Scientist: How does an antibody grip a surface where small hydrophobic side chains sit among acidic and basic ones? That is the problem at this site on calhepatin, from Lepidosiren paradoxus.

The target is: SADEQKLRERFEALDKDKSGTLSVDELYEGVHAVHPKVSRNDIVKIIEKVDTNKDGQVSWQEFIEAFKRLADLKL

The starting Fv is: VH: EVQLVESGAEVVKPGASVKMSCKASGYTFTNFNIHWIKQTPGQGLEWIGAIIHKKGTISYTQKFKVKATLTSDKSSSTAYMQLSSLTSEDSAVYFCARDLGRLGGFIKYWGQGTSVTVSS VL: DIVMTQSPASLTVSLGQRATISCRASKSVTDGDDYLIHWYQQRPGQPPKLLIYLVDELHSGVPARFNGSGSGTDFTLNIHPVEEEDAATYYCQHVEDNLYTFGSGTKLEIK

Predicted starting complex, target first:
């Protein structure tokens, strides 16, 4: 969708080392830039549910799933 | 499995220094911060400070800024805390712990604790 | 600098009843629309462990009988029904400007 393409472009812009993953802090920065009403705590809650905090890296697949869950939570 | 394994108990004399270790495993060491927390029976949990690996900086509570020195060795995934000029008030259990990074502000994984006894 | 005061310092609760533990911050603990208040459980002889994060979110594996709530400067941990394994000391915690502050602690005993 158009929203997914916008998020993909943001993900790639934040992925400065081209690892295919983002840190938790980079993920928050990217989501907040697109959706300013998303809080730090919203991201923490989602990340705790998708169990990404063992290594602190979020893949595109995890990122898009986290973003869809965020929309479901009605920010 | 994330684990933090601390060095063994220490019995030391007043005026000496002690250096304890915290070996991390199960995650990429430099992606998260290592905290140190002091526990005494009468004072509960006191946060000493943390190494902020991504920034290469160290934060201390003012009370511990002179008493404690925090370091880490990235190649061995080990954090260290040195306590100097020990007195009986330094007798405590010291925990190392890992957070979620700077997001959220909570401590998720704790070591088993290092007991330090300062006695003459 | 923020002070986290817990009350009571200790309490004794009958098995199956409700335990209520309060944590009061000396100033507002909000971060925008959210509060950064967390709770830890420490059983005797063990390290603390995360119980509740972000006021009311249960950490993985924590039973539903634990409940966090609160806003402003006043926060509460409720345990209902209390079980024998809940005998422990409970700490609230906040972070501000990268400084972590633990509450004074509340010891729960089961009779």
């Amino acid at each position: 969708s158009a929203d997914e393409q916008k998020l993909r472009e943001r993900f790639e812009a934040l992925d400065k080392d081209k690892s295919g993953t983002l840190s938790v802090d980079e993920l928050y920065e990217g989501v907040h830039a697109v959706h300013p009403k998303v809080s730090r705590n919203d991201i923490v809650k989602i990340i705790e549910k998708v169990d990404t905090n063992k290594d602190g890296q979020v893949s595109w697949q995890e990122f898009i799933e986290a973003f869809k869950r965020l929309a479901d939570l009605k920010l | 499995e994330v684990q933090l394994v601390e060095s063994g108990a220490e019995v030391v004399k007043p005026g000496a220094s002690v250096k304890m270790s915290c070996k991390a495993s199960g995650y990429t060491f430099t992606n998260f911060n290592i905290h140190w927390i002091k526990q005494t029976p009468g004072q509960g949990l006191e946060w000493i400070g943390a190494i902020i690996h991504k920034k290469g900086t160290i934060s201390y509570t003012q009370k511990f800024k002179v008493k404690a020195t925090l370091t880490s060795d990235k190649s061995s995934s080990t954090a260290y805390m040195q306590l100097s000029s020990l007195t009986s008030e330094d007798s405590a259990v010291y925990f190392c712990a890992r957070d979620l990074g700077r997001l959220g502000g909570f401590i998720k994984y704790w070591g088993q604790g290092t007991s330090v006894t300062v006695s003459s | 600098d923020i002070v986290m005061t817990q009350s009571p310092a200790s309490l004794t609760v009958s098995l199956g009843q409700r335990a209520t533990i309060s944590c009061r911050a000396s100033k507002s603990v909000t971060d925008g629309d959210d509060y950064l208040i967390h709770w830890y459980q420490q059983r005797p002889g063990q390290p603390p462990k995360l119980l509740i994060y972000l006021v009311d979110e249960l950490h993985s594996g924590v039973p539903a009988r634990f409940n966090g709530s609160g806003s402003g400067t006043d926060f509460t941990l409720n345990i209902h029904p209390v079980e024998e394994e809940d005998a422990a000391t409970y700490y609230c915690q906040h972070v501000e400007d990268n400084l972590y502050t633990f509450g004074s602690g509340t010891k729960l005993e089961i009779k």

Colleague: It has to cover the nonpolar surface while finding partners for any charges it takes out of water. Every structure here, like every gain, loss or tie, is estimated by computation rather than measured. Numbering is sequential along each chain. Binder residues are marked heavy or light, and the rest are the target's. The template is the best design so far.

Scientist: If you try heavy L100Y + heavy L103V + light V95E, what do you anticipate for binding?

Colleague: A predicted improvement, so this mutant becomes the template. In CDR-H3, heavy Y100 keeps leucine's contact with V44, reaches V24 and G56, and hydrogen-bonds to E48. Heavy V103 stays against V24, Y28 and R40, adding backbone hydrogen bonds to D25 and R40. In CDR-L3, light E95 forms a salt bridge with R40 where valine had no lasting contact. Pairing these charged groups plausibly helps, though no edit can be credited alone.

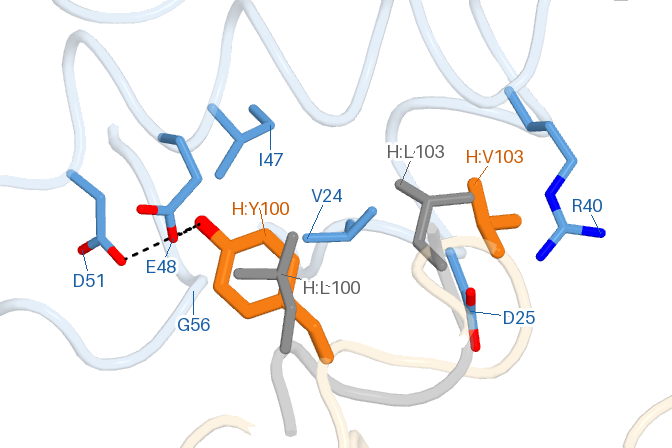
Heavy L103V and heavy L100Y, with old side chains gray, new ones orange, and target residues including V24, D25, R40 and E48 blue. Throughout, dashed lines are the polar contacts of just the one model drawn; the text follows the consensus of the predictions, so the two can differ.

Scientist: So if I introduce heavy N31S + heavy R102F + heavy V103P, does binding go down?

Colleague: Yes, predicted binding drops sharply, and no reliable pose emerges. In the template, heavy N31 in CDR-H1 meets S23 and Q57, while the backbones of heavy R102 and heavy V103 bond to D25 and R40. Proline removes a backbone NH and restricts the loop, which may contribute.

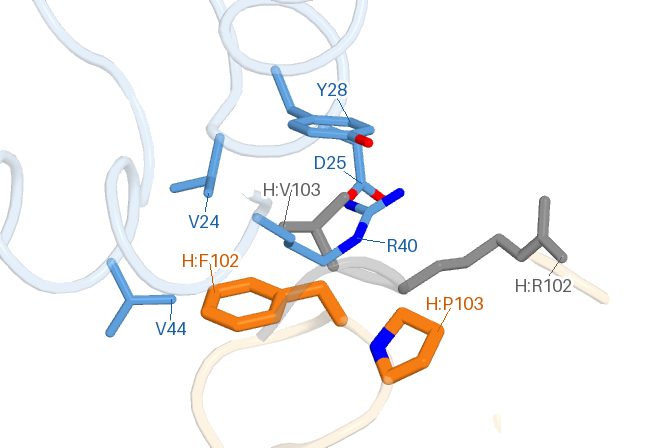
Heavy R102F and heavy V103P beside target D25, Y28 and R40.

Scientist: Is heavy R98K + heavy G101N + heavy R102Q a stronger or weaker binder than the template?

Colleague: Much weaker in the prediction, with its placement uncertain. The template's heavy R98 bonds to the D55 backbone, and heavy G101 grazes D25. Replacing a flexible glycine might disturb the neighbouring backbone bonds of heavy R102.

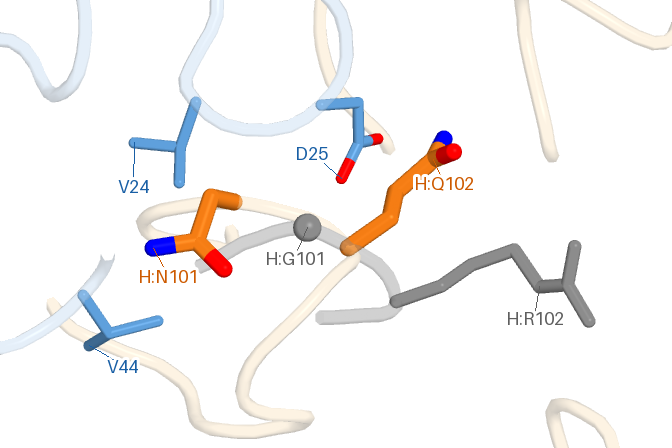
Heavy R102Q and heavy G101N near target V24, D25 and V44.

Scientist: What would you expect from heavy T28R + heavy V103E?

Colleague: A computed decline, without a dependable pose. Heavy T28 in CDR-H1 hydrogen-bonds to Q57 in the template. Glutamate at heavy 103 would bring a charge against V24 and Y28, close to acidic D25, which seems a poor match.

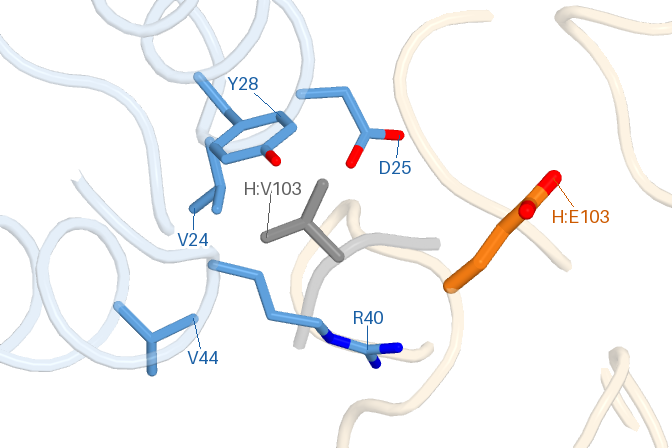
Heavy V103E laid onto the template's pose, near target V24, D25 and Y28.

Scientist: Does binding fall with heavy N31L + heavy Y100N + heavy G101S?

Colleague: Yes, it is predicted to fall steeply, and the new contacts are unresolved. Asparagine probably cannot span V24, V44 and E48 as heavy Y100 does. Leucine also lacks the amide that heavy N31 offers Q57, and serine may constrain the loop near D25.

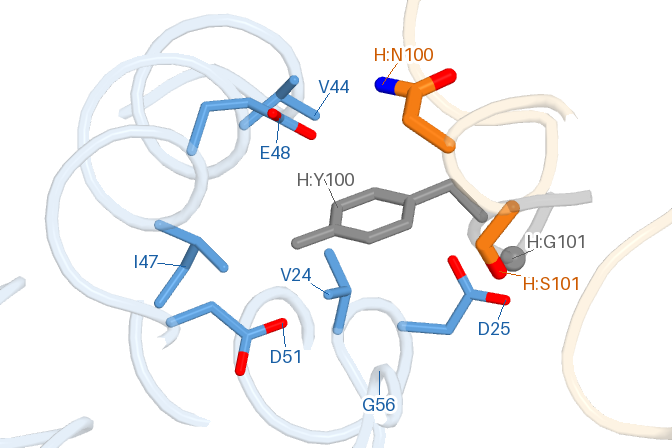
Heavy Y100N and heavy G101S with target V24, D25, V44 and E48.

Scientist: Is heavy F32V + heavy R98S + heavy R102K stronger or weaker than the template?

Colleague: Weaker, as modelled. Heavy F32 in CDR-H1 rests on G56 and Q57, whereas valine only brushes D55. Heavy S98 loses the bond to the D55 backbone, and heavy K102 loses those to D25 and R40. Keeping a side chain's charge need not preserve its backbone contacts.

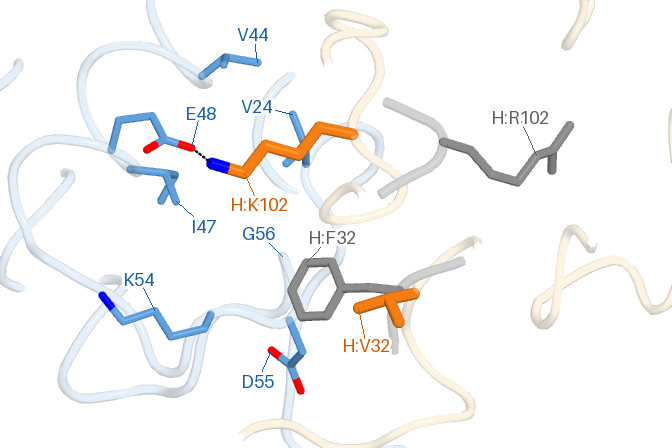
Heavy R102K and heavy F32V, with the old binder laid onto the new pose, near target V24, D55 and G56.

Scientist: What outcome do you anticipate for heavy I58T + heavy V103E?

Colleague: A decline in predicted binding, with no trustworthy pose. Heavy I58 in CDR-H2 has no stable target contact, so suspicion falls again on a carboxylate replacing valine beside V24 and D25. Neither mutant tests that edit alone, however.

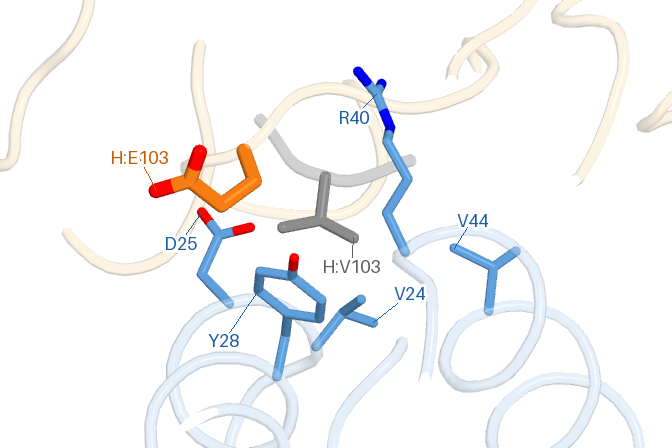
Heavy V103E placed on the template's pose, beside target V24, D25, Y28 and R40.

Scientist: If I make heavy Y100D + heavy R102G + light E57D, does binding go down?

Colleague: Yes, the computed drop is large, and the pose is uncertain. Aspartate at heavy 100 would face E48 with a like charge instead of a hydrogen-bonding ring. Glycine may loosen the loop at D25 and R40, and shortening light E57 in CDR-L2 could strain its salt bridge to K45.

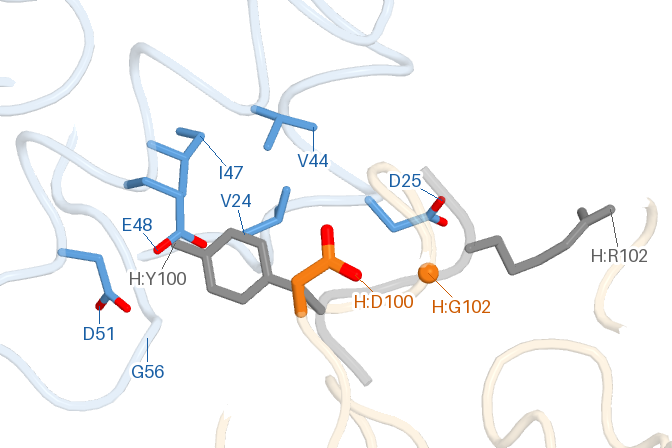
Heavy Y100D and heavy R102G near target D25, V44 and E48.

Scientist: Does heavy Y27Q + heavy N31Q + heavy V103T bind more strongly or more weakly than the template?

Colleague: Far more weakly, by prediction, with no settled placement. The template's heavy Y27 only skims D55 and Q57, while heavy N31 bonds to Q57, a contact that a longer amide might miss. Threonine resembles heavy V103 in shape, but its hydroxyl may be costly to bury against V24 and Y28.

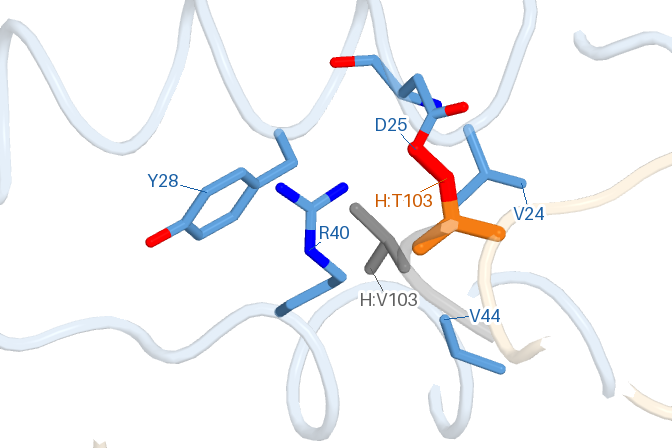
Heavy V103T among target V24, Y28, R40 and V44.

Scientist: What should heavy Y109T + light Y53F do to binding?

Colleague: Essentially no change is predicted, so the template stays. At light 53, a framework position, phenylalanine covers V44 and E48 just as tyrosine does, suggesting the hydroxyl is dispensable. Heavy T109 gives up a hydrogen bond to the K54 backbone with no evident net cost.

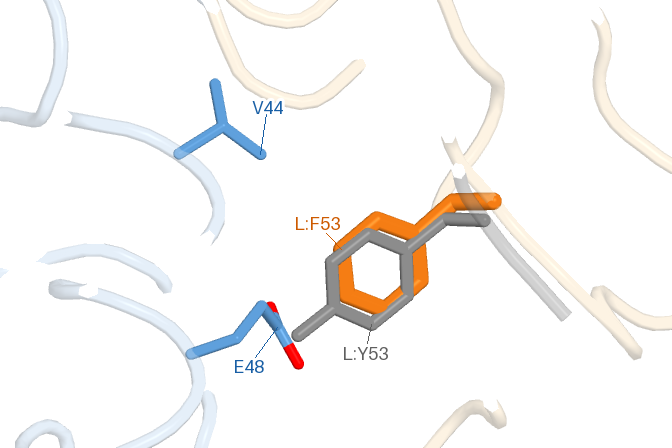
Light Y53F beside target V44 and E48.

Scientist: And with heavy R98H + heavy G105Y, does binding drop?

Colleague: Yes, modelled binding drops greatly, leaving no credible pose. Histidine may not reach the D55 backbone as heavy R98 does. Heavy G105 lies just within reach of R40, where a bulky ring could crowd the interface or reshape CDR-H3.

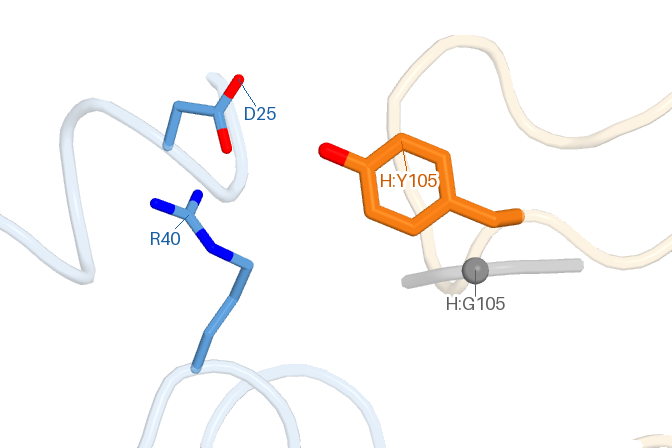
Heavy G105Y near target D25 and R40.

Scientist: Is heavy F32H + heavy R98S + heavy Y100F stronger or weaker than the template?

Colleague: It is predicted to be weaker, and the pose shifts. Heavy H32 trades packing on G56 and Q57 for a bond to the D55 backbone, which heavy S98 no longer holds. Heavy F100 loses the E48 hydrogen bond and makes only glancing contacts. This tyrosine's hydroxyl may anchor its ring, though the accompanying edits cloud that inference.

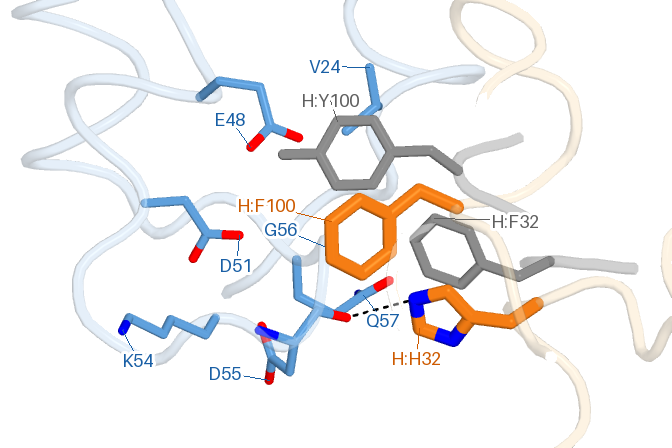
Heavy Y100F and heavy F32H with target E48, D55, G56 and Q57.

Scientist: If you try light D33N + light L54F, what do you expect?

Colleague: A large predicted improvement, and both edits enter the template. In CDR-L1, light D33 has no persistent contact, but asparagine bonds to the P36 backbone and lies against K37 and S39. Its amide can donate a hydrogen bond, which a carboxylate cannot. In CDR-L2, light F54 keeps leucine's contacts with N41 and V44 and exchanges K45 for R40, perhaps offering arginine a broader surface. Either edit, or both, could be responsible.

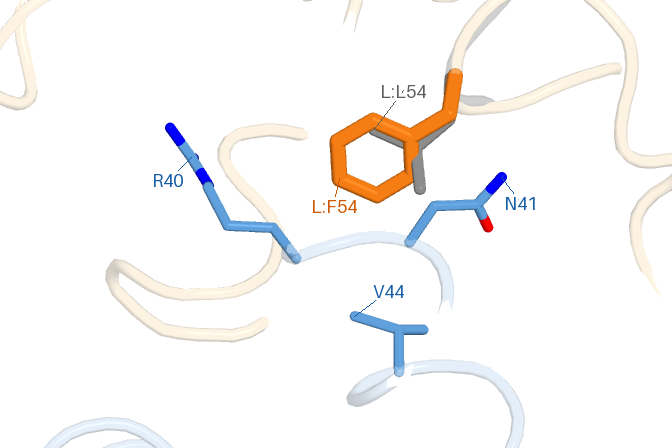
Light L54F, with the old binder laid onto the new pose, beside target R40, N41 and V44.

Scientist: So if I introduce heavy G26L + heavy V103P + light F54S, does binding go down?

Colleague: Yes, it drops in the prediction. Light S54 retains N41 but loses the ring's contacts with R40 and V44. Heavy P103 preserves much of valine's packing but loses the backbone bond to D25, consistent with its missing NH. Heavy L26 gives up glycine's faint contact with K54 and D55.

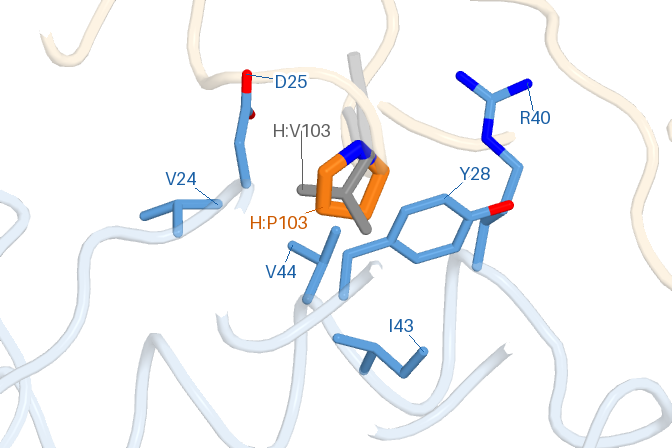
Heavy V103P among target V24, D25, Y28, R40 and I43.

Scientist: Is heavy I58T + light D56S + light E57S a stronger or weaker binder than the template?

Colleague: Stronger, as computed, and it becomes the template. Light S57 replaces glutamate's packing and K45 salt bridge with hydrogen bonds to N41 and K45. Heavy 58 and light 56 have no steady contact before or after. A small neutral side chain may fit this edge better, but the contacts do not fully explain the gain, especially as light F54 loses V44.

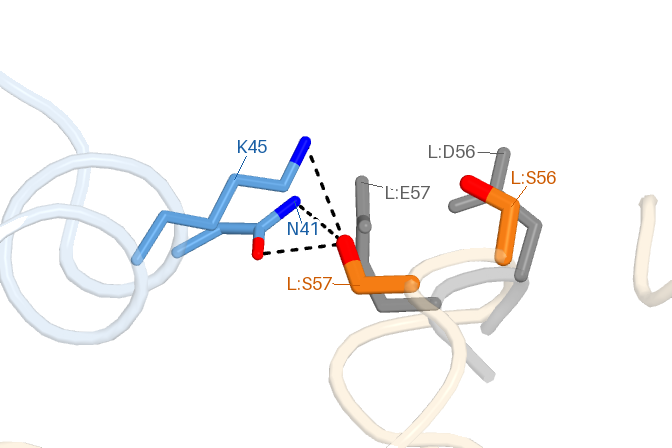
Light E57S and light D56S near target N41 and K45.

Scientist: What do you anticipate from heavy G26D + heavy Y100W + light L36V?

Colleague: A predicted decline. Heavy W100 keeps tyrosine's contacts, including the E48 hydrogen bond, and adds V24. Heavy D26 loses a slight touch on D55, while light 36 still grazes R40. Those contacts explain little. Elsewhere, heavy Y27 loses D55, heavy F32 loses V24 and heavy V103 loses V44, so the larger ring might be displacing its neighbours.

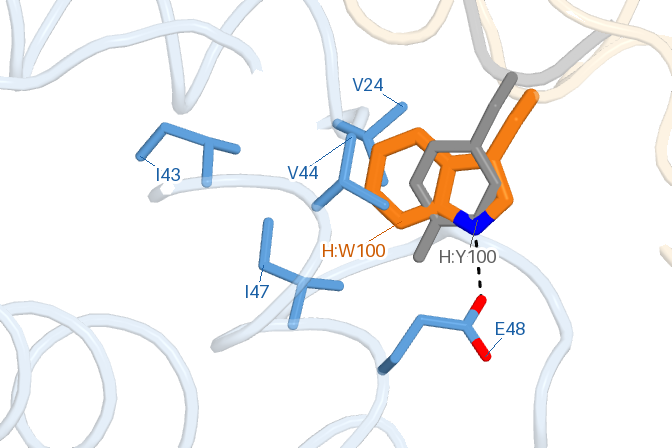
Heavy Y100W beside target V24, V44, I47 and E48.

Scientist: Which design comes out best overall?

Colleague: The one carrying heavy I58T + heavy L100Y + heavy L103V + light D33N + light L54F + light D56S + light E57S + light V95E. It is predicted to bind far better than the start, with a confidently modelled interface.

Its sequence is: VH: EVQLVESGAEVVKPGASVKMSCKASGYTFTNFNIHWIKQTPGQGLEWIGAIIHKKGTTSYTQKFKVKATLTSDKSSSTAYMQLSSLTSEDSAVYFCARDYGRVGGFIKYWGQGTSVTVSS VL: DIVMTQSPASLTVSLGQRATISCRASKSVTDGNDYLIHWYQQRPGQPPKLLIYFVSSLHSGVPARFNGSGSGTDFTLNIHPVEEEDAATYYCQHEEDNLYTFGSGTKLEIK

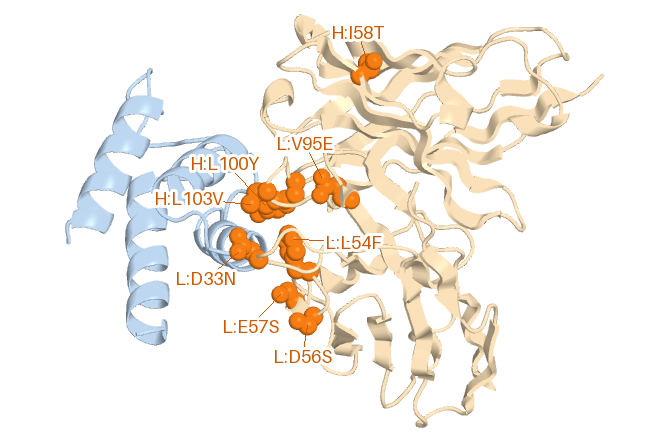
The whole final complex, with the target pale blue, the binder pale orange and side chains that differ from the start as orange spheres.

Scientist: What does this target want from a binder?

Colleague: The predictions favor a CDR-H3 that covers V24, Y28, I43, V44 and I47 while satisfying the surrounding charges. That means tyrosine at heavy 100 to pack and bond to E48, heavy K108 to pair with E48 as well, and compact, nonpolar valine at heavy 103. The backbone of heavy 102 to 104 bonds to D25 and R40, with aromatic heavy F32 and heavy F106 extending the packing.

On the light chain, they favor acidic light D31 and light E95 around R40, an amide at light 33 for the P36 backbone, rings at light 53 and light 54, and a small polar residue at light 57 for N41 and K45.

They disfavor mutants with polar residues or proline at heavy 103, substitutes for heavy Y100, or replacements of heavy R98, heavy G101, heavy R102 or heavy G105. Because the edits come in groups, each preference for a single position remains an inference.